The surface covered by this nanobody was a largely helical, acid-rich patch, bordered by loops and strands, on a DUF4878 domain-containing protein from Solirubrobacterales. Every structure and binding outcome described here was predicted, and none was measured.

Target sequence: MTVRTRRLAALLAALSAFAAGCGGESDTDLVRDTVRSYGEASAKKDYQRICDDLVAKELLRSVEAVGLPCELAFKRGLQEVKNPRVEVGEVTVNKSKALVQVRSSAEGQPDSQDTLELTLEGGEWRISSLAKAQPQPPQPAAP

Starting nanobody sequence: DVQLQASGGGSVQAGGSLRLSCVASQNISNAYRIGWYRQVPGSQRERVALITNVGTKYAGSVEGRFTISRDNAKNSIYLQMNNLKPEDSAVYYCRALSDRTYWGQGTQVTVSS

Predicted structure:
């Protein structure tokens, strides 16, 4: 009685400590959904959906700083990419910011791993930065 | 907490004109994407016109006939529709993107041949 009751109370106390992270898990699912929607829209070449629904103000401002409409900028970046896919990996949420590990693949191209940044805008998670592949080449063992 | 109220729809003969208005309950001068969208029942919503920081854009089916504008002093977004066609019949929705997305409730446009 007493031993099982104390272990149940300790489990509830431990669950209460883990419950402090439950908000992050719900945000984690929403962040994954945004990144998956971005992958689907990219595959469909649905630039309107990307620009209307999936990207944050910071990214829009960055893209438009060179004088291009958002849809045209994404079209130029994606139009020659064949069968792009995005696989969502680890998600880290800290308040209104999120980092998402992604594995990107496309026909005729090697896979890449990148980190996307998202921000919460008016209750919706949106991509605020498309992290680029590192410019430093890895030290190859062969060549 | 911005509310967008769309108005100015109605019935008009083909070749006619209508001007849609969308009034925001609060200042929307910080909105960086302002648009009009339309939807026929059973179809996906179509973007008709858009204002961004780099200019305006129109759907090909309305280019040259429709003009989007905004008046920040009146917290208003407009769509001037000229030379209307029966295929322009739809519910028209205004949209403003600022701190979040805001949608108007829609205004019906019906164009008879």
């Amino acid at each position: 009685m007493t031993v099982r009751t104390r272990r149940l109370a300790a489990l509830l106390a431990a669950l209460s400590a883990f419950a402090a992270g439950c908000g992050g898990e719900s945000d984690t699912d929403l962040v994954r959904d945004t990144v998956r929607s971005y992958g689907e829209a990219s595959a469909k070449k649905d630039y309107q959906r990307i620009c209307d629904d999936l990207v944050a103000k910071e990214l829009l401002r960055s893209v438009e700083a060179v004088g291009l409409p958002c849809e045209l900028a994404f079209k130029r970046g994606l139009q020659e990419v064949k069968n792009p896919r995005v696989e969502v990996g680890e998600v880290t949420v800290n308040k209104s910011k999120a980092l998402v590990q992604v594995r990107s693949s496309a026909e005729g191209q090697p896979d890449s791993q990148d980190t996307l940044e998202l921000t919460l805008e008016g209750g919706e998670w949106r991509i605020s930065s498309l992290a680029k592949a590192q410019p430093q080449p890895p030290q190859p063992a062969a060549p | 907490d911005v509310q967008l109220q769309a108005s100015g729809g109605g019935s008009v003969q083909a070749g006619g004109s209508l001007r849609l208005s969308c009034v925001a309950s609060q200042n929307i001068s910080n909105a960086y994407r302002i648009g009009w969208y339309r939807q026929v029942p059973g179809s996906q919503r179509e973007r008709v016109a858009l204002i961004t920081n780099v200019g305006t854009k129109y759907a090909g089916s309305v280019e040259g006939r429709f003009t989007i504008s905004r008046d920040n002093a009146k917290n208003s977004i407009y769509l001037q529709m000229n030379n209307l066609k029966p295929e322009d019949s739809a519910v028209y929705y205004c949209r403003a993107l600022s701190d979040r997305t805001y949608w108007g409730q829609g205004t019906q446009v019906t164009v008879s041949s």

Numbering is sequential along each chain and follows no antibody scheme. At the start, binder Arg33, Arg47 and Arg95 formed salt bridges with target Asp52 and with either Glu71 or Asp53. Binder Tyr32, in CDR1, lay against target Lys57 and Leu60. CDR2 met the target around Pro69, and CDR3 reached its Gly122 loop.

The first round introduced N53P/R100G, and the predicted complex was looser than with the starting design. Binder position 53 grazed target Glu64 both before and after. In CDR3, Arg100 had rested on target Gly122, which glycine scarcely reached, so lost packing may have contributed. The starting design remained the running best.

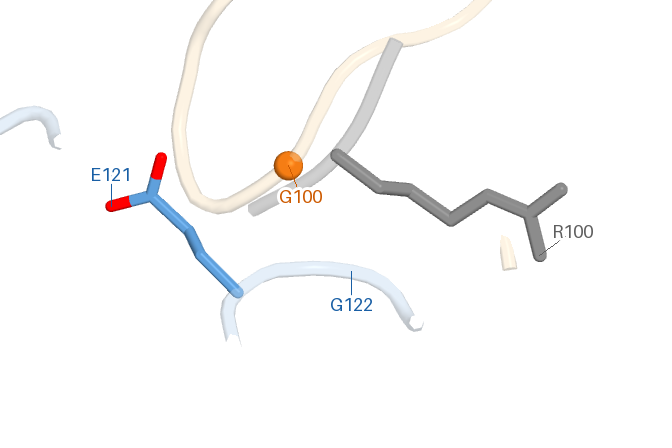
R100G is shown beside target Glu121 and Gly122, with the old side chain in gray, the new residue in orange and target residues in blue. Here and below, any dashes link polar atoms that lie close in one sampled model; a bond that most other predictions lack is treated as absent in the text.

On the next prediction, N30Y/Y32V/R33L/T52Y would make binding far weaker. Binder Arg33 had paired with target Asp52 and Glu71, which uncharged leucine cannot do, and valine lacks the reach of Tyr32. These losses seemed likelier causes than the edits at the little-engaged positions 30 and 52, but the variant could not be placed reliably and was dropped.

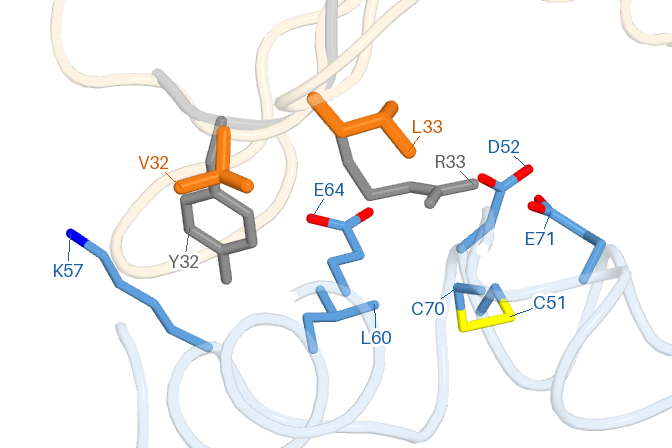
Y32V and R33L are overlaid on the earlier pose, near target Asp52, Lys57, Leu60 and Glu71.

Following Y32R/R33K/R95F, the modelled complex showed greatly impaired binding. No dependable pose emerged. Binder Arg95 had bridged to target Asp52 and Asp53, and phenylalanine offers neither charge nor a side-chain hydrogen bond. Lysine kept the charge at binder position 33, but its effect could not be separated from the loss of Arg95 and Tyr32.

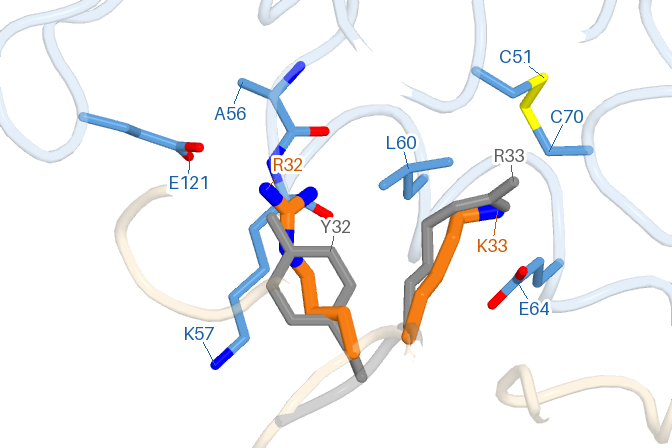
R33K and Y32R are overlaid on the earlier pose, near target Cys51, Lys57, Leu60 and Glu64.

Against the target, the Y32H/L50S/D99N/T101N variant was predicted to perform far worse than the running best. Histidine put a smaller, more polar ring where binder Tyr32 had met target Leu60. In CDR3, Asp99 had made a backbone hydrogen bond to target Gly122, and Thr101 had bonded to target Arg126. Either site might have suffered, but the new contacts were too uncertain to tell.

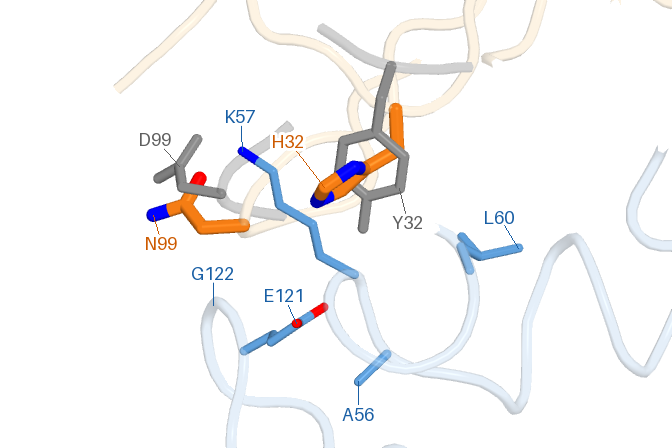
Y32H and D99N are overlaid on the earlier pose, near target Lys57, Leu60 and Gly122.

If Y32R/N53I/R95K were introduced, binding was expected to weaken sharply. The variant had no trustworthy placement despite its added positive charge. Plausibly, arginine replaced the packing of binder Tyr32 poorly, or lysine could not reproduce the way the forked guanidinium of Arg95 engaged target Asp52 and Asp53.

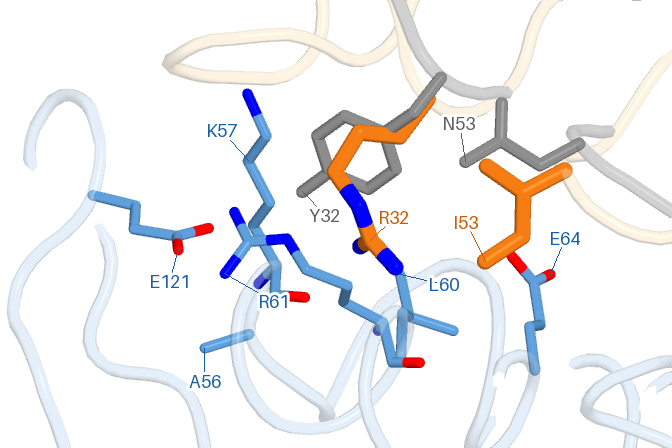
Y32R and N53I are overlaid on the earlier pose, near target Lys57, Leu60, Arg61 and Glu64.

With Y32V/V54Y/R100Q in the sixth round, the computed complex was looser than with the running best. Binder Tyr54 lay along target Gly67, Leu68 and Pro69 and gained a hydrogen bond to the backbone of Glu64. However, binder Val32 made no lasting contact, and Gln100 only skimmed target Gly122. The losses apparently outweighed any gain in CDR2.

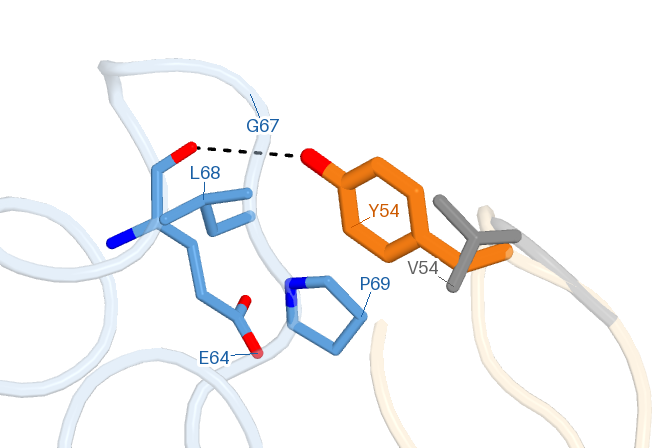
V54Y is shown with target Glu64, Gly67, Leu68 and Pro69, the old binder laid onto the new pose.

By the next calculation, N30R/N53R/R100Y would make binding much weaker. Binder Asn30 and Asn53 had contributed little contact, whereas Arg100 had leaned on target Gly122. With no reliable pose, the contacts did not explain so large a drop.

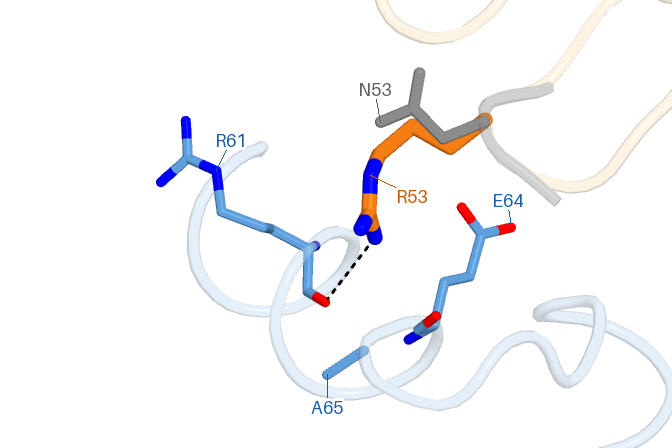
N53R is shown near target Arg61, Glu64 and Ala65.

After N53K/V54M/L97E/R100Q, the predicted complex showed severely impaired binding. Binder Leu97 had sat just within reach of target Asp52, Leu60 and Arg126, so a glutamate there may have been repelled by Asp52. The pose was uncertain, and the other edits could equally have mattered. The starting design still stood.

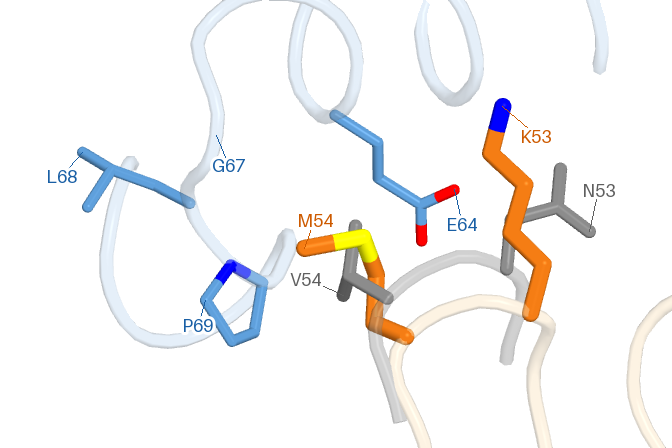
V54M and N53K are shown near target Glu64, Gly67, Leu68 and Pro69.

The N53H/K57Y/S98L variant was computed to perform better than the running best. The binder's own Lys57 had made no steady contact, but Tyr57 packed on target Pro69, a pairing that suits an aromatic face and a proline ring. Binder Leu98 gained a hydrogen bond to target Lys57 through its backbone, so its side chain may have acted by shaping CDR3. Binder His53 remained peripheral. All three edits were carried forward.

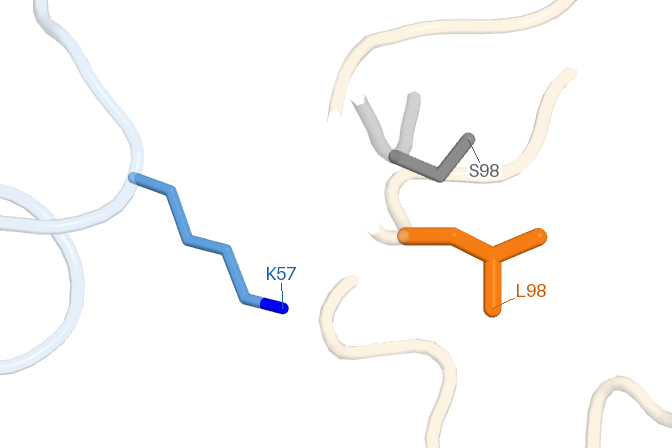
S98L is shown beside target Lys57.

If R33G/L98F were added to this new running best, binding was expected to fall steeply. Binder Arg33 had by then been bridging target Asp52, Glu64 and Glu71 while lying against Leu60. Glycine removed that whole side chain, the more probable cause, although the variant gave no credible pose and Phe98 could not be cleared.

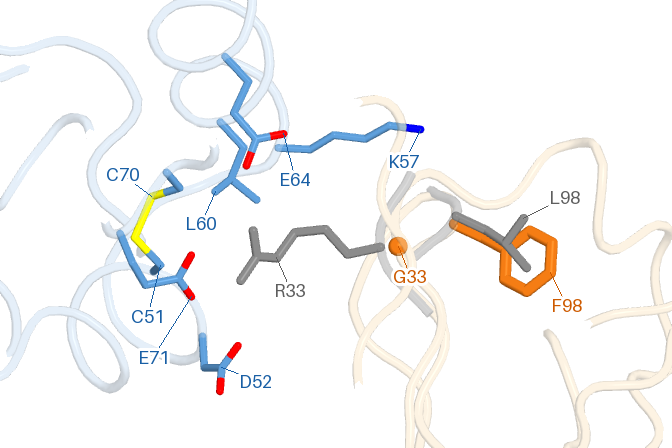
R33G and L98F are overlaid on the earlier pose, near target Asp52, Lys57, Leu60, Glu64 and Glu71.

The complex with the binder bearing Y57H/R95Y was predicted to be far looser than with the running best. Tyrosine could not preserve the salt bridge from binder Arg95 to target Asp52, and histidine offered target Pro69 a smaller ring. Both explanations rested on the old contacts, as the new arrangement was unresolved.

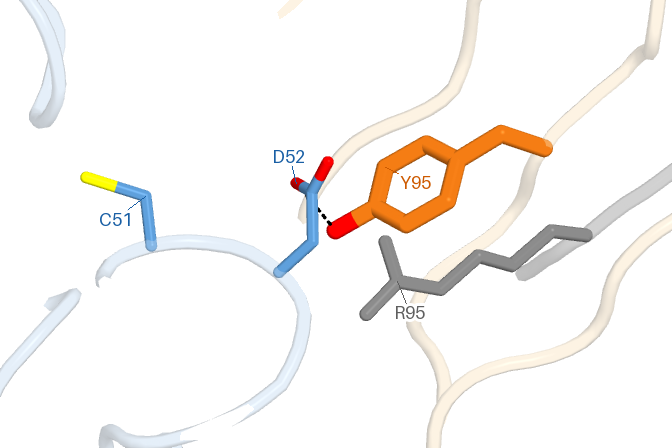
R95Y is shown beside target Cys51 and Asp52.

In the twelfth round, the prediction was that I34M/H53I/L98G/D99S would weaken binding greatly. The replaced side chains had touched the target lightly at most, and no firm pose was obtained, so the contacts left this result unexplained. Glycine may have loosened the stretch of CDR3 backbone that bonded to target Lys57.

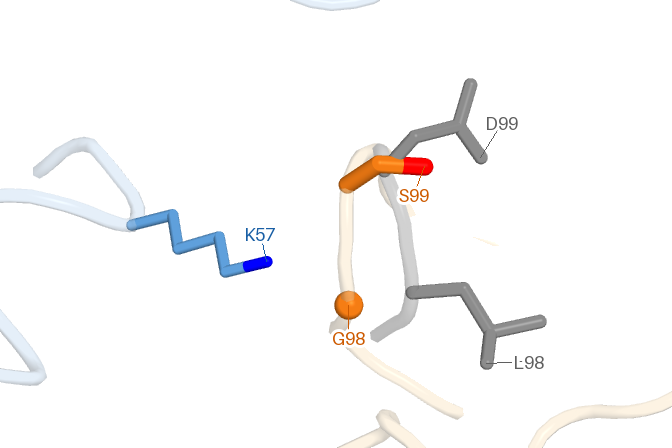
D99S and L98G are shown near target Lys57.

Following Y32K/R100Q, the modelled complex showed much poorer binding. Binder Tyr32 had covered target Lys57, Leu60, Arg61 and Glu64, hydrogen-bonding to Glu64 and the Leu60 backbone. Lys32 held none of these contacts, and the pose shifted. Since binder Gln100 still packed on target Gly122 and bonded to its backbone, the lost ring was the likelier cause.

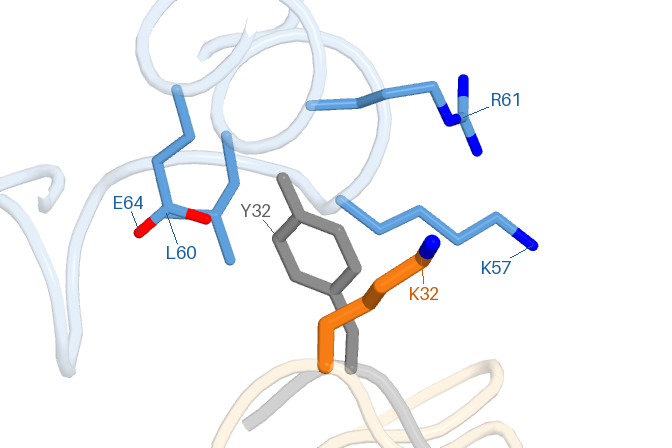
Y32K is shown with target Lys57, Leu60, Arg61 and Glu64.

Against the target, the Y32L/R100N variant was predicted to outperform the running best. Binder Leu32 kept the packing on target Lys57, Leu60 and Arg61, suggesting that nonpolar contact mattered more here than the tyrosine hydroxyl. Yet binder Asn100 only brushed the target, and Leu98 lost its hydrogen bond, so the contacts did not account for the gain. Both edits were carried forward.

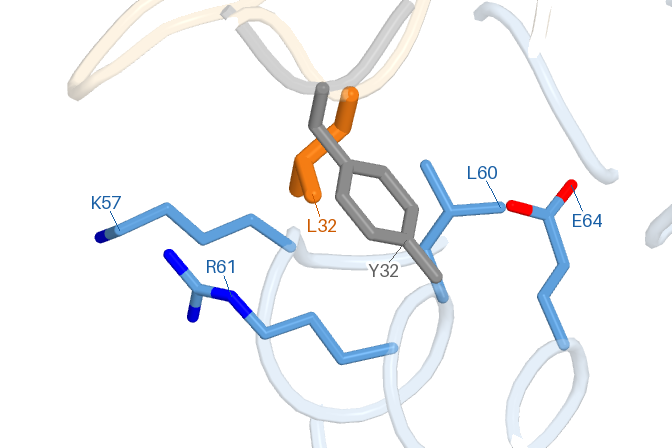
Y32L is shown with target Lys57, Leu60, Arg61 and Glu64.

If R33P/Y57K were then introduced, binding was expected to weaken drastically. Proline could not replace the salt bridges of binder Arg33 and might have distorted CDR1, while lysine removed the ring that had rested on target Pro69. The variant found no convincing pose and was set aside.

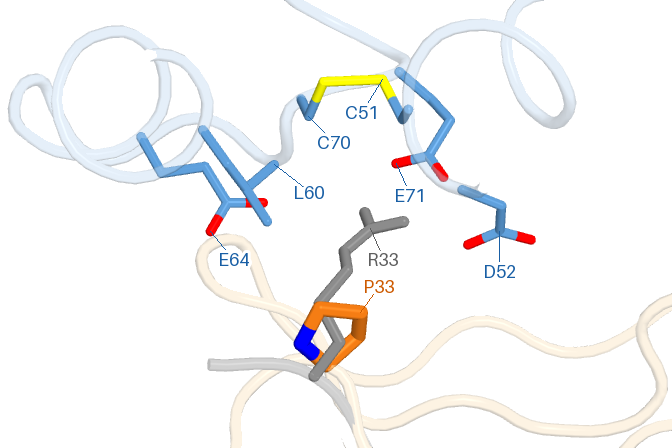
R33P is overlaid on the earlier pose, near target Asp52, Leu60, Glu64 and Glu71.

With L32Y/I34V/H53P/V54L, the predicted complex was tighter than with the running best. Binder Tyr32 regained its hydrogen bond to target Glu64. Pro53 gave up the histidine's contact with that glutamate, but the longer Leu54 reached it while still covering target Gly67, Leu68 and Pro69. Binder Val34 stayed out of contact, Leu98 recovered its backbone hydrogen bond, and Asn100 settled on target Gly122. No single edit could be credited, and all four were kept.

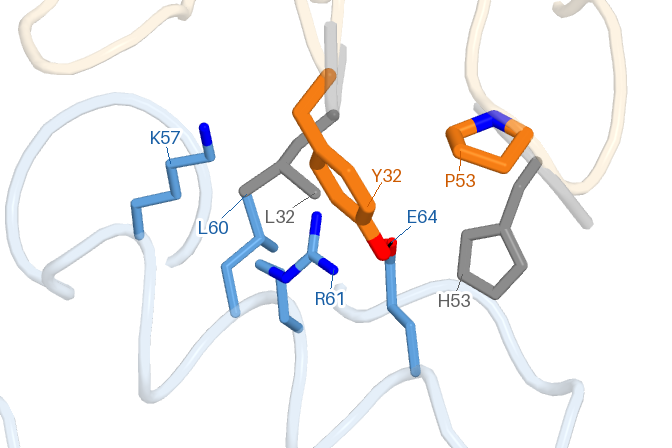
L32Y and H53P are shown with target Lys57, Leu60, Arg61 and Glu64.

This design, carrying I34V/N53P/V54L/K57Y/S98L/R100N relative to the start, was the best overall. It was predicted to bind far better than the starting nanobody, through a confidently modelled interface.

Final nanobody sequence: DVQLQASGGGSVQAGGSLRLSCVASQNISNAYRVGWYRQVPGSQRERVALITPLGTYYAGSVEGRFTISRDNAKNSIYLQMNNLKPEDSAVYYCRALLDNTYWGQGTQVTVSS

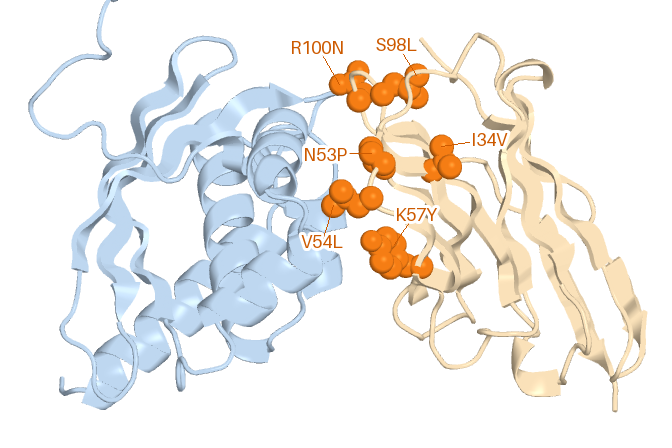
The whole final complex is shown with the target in pale blue, the binder in pale orange and side chains that differ from the start as orange spheres.

Because every round combined edits, the preferences of individual positions remained inferences. The predictions favored a core of binder arginines facing the target's carboxylates: Arg33 against Asp52, Glu64 and Glu71, and Arg95 against Asp52. The binder's unedited framework supported these, with Tyr37 and Arg47 also engaging target Asp52, and Arg45 pairing with target Asp53.

Around that core, the predictions favored tyrosine or leucine at binder position 32 to cover the target helix at Leu60, and an aliphatic residue at 54 with tyrosine at 57 to cover target Pro69. In CDR3, they favored Leu98 with its backbone near target Lys57, and Asn100 beside target Gly122. They disfavored every combination that replaced Arg33 or Arg95, even with lysine, or that put valine, histidine or a positive side chain at position 32. Variants with extra positive charge at the binder's rim also fared poorly, suggesting that this acidic surface called for precisely placed arginines with nonpolar packing around them.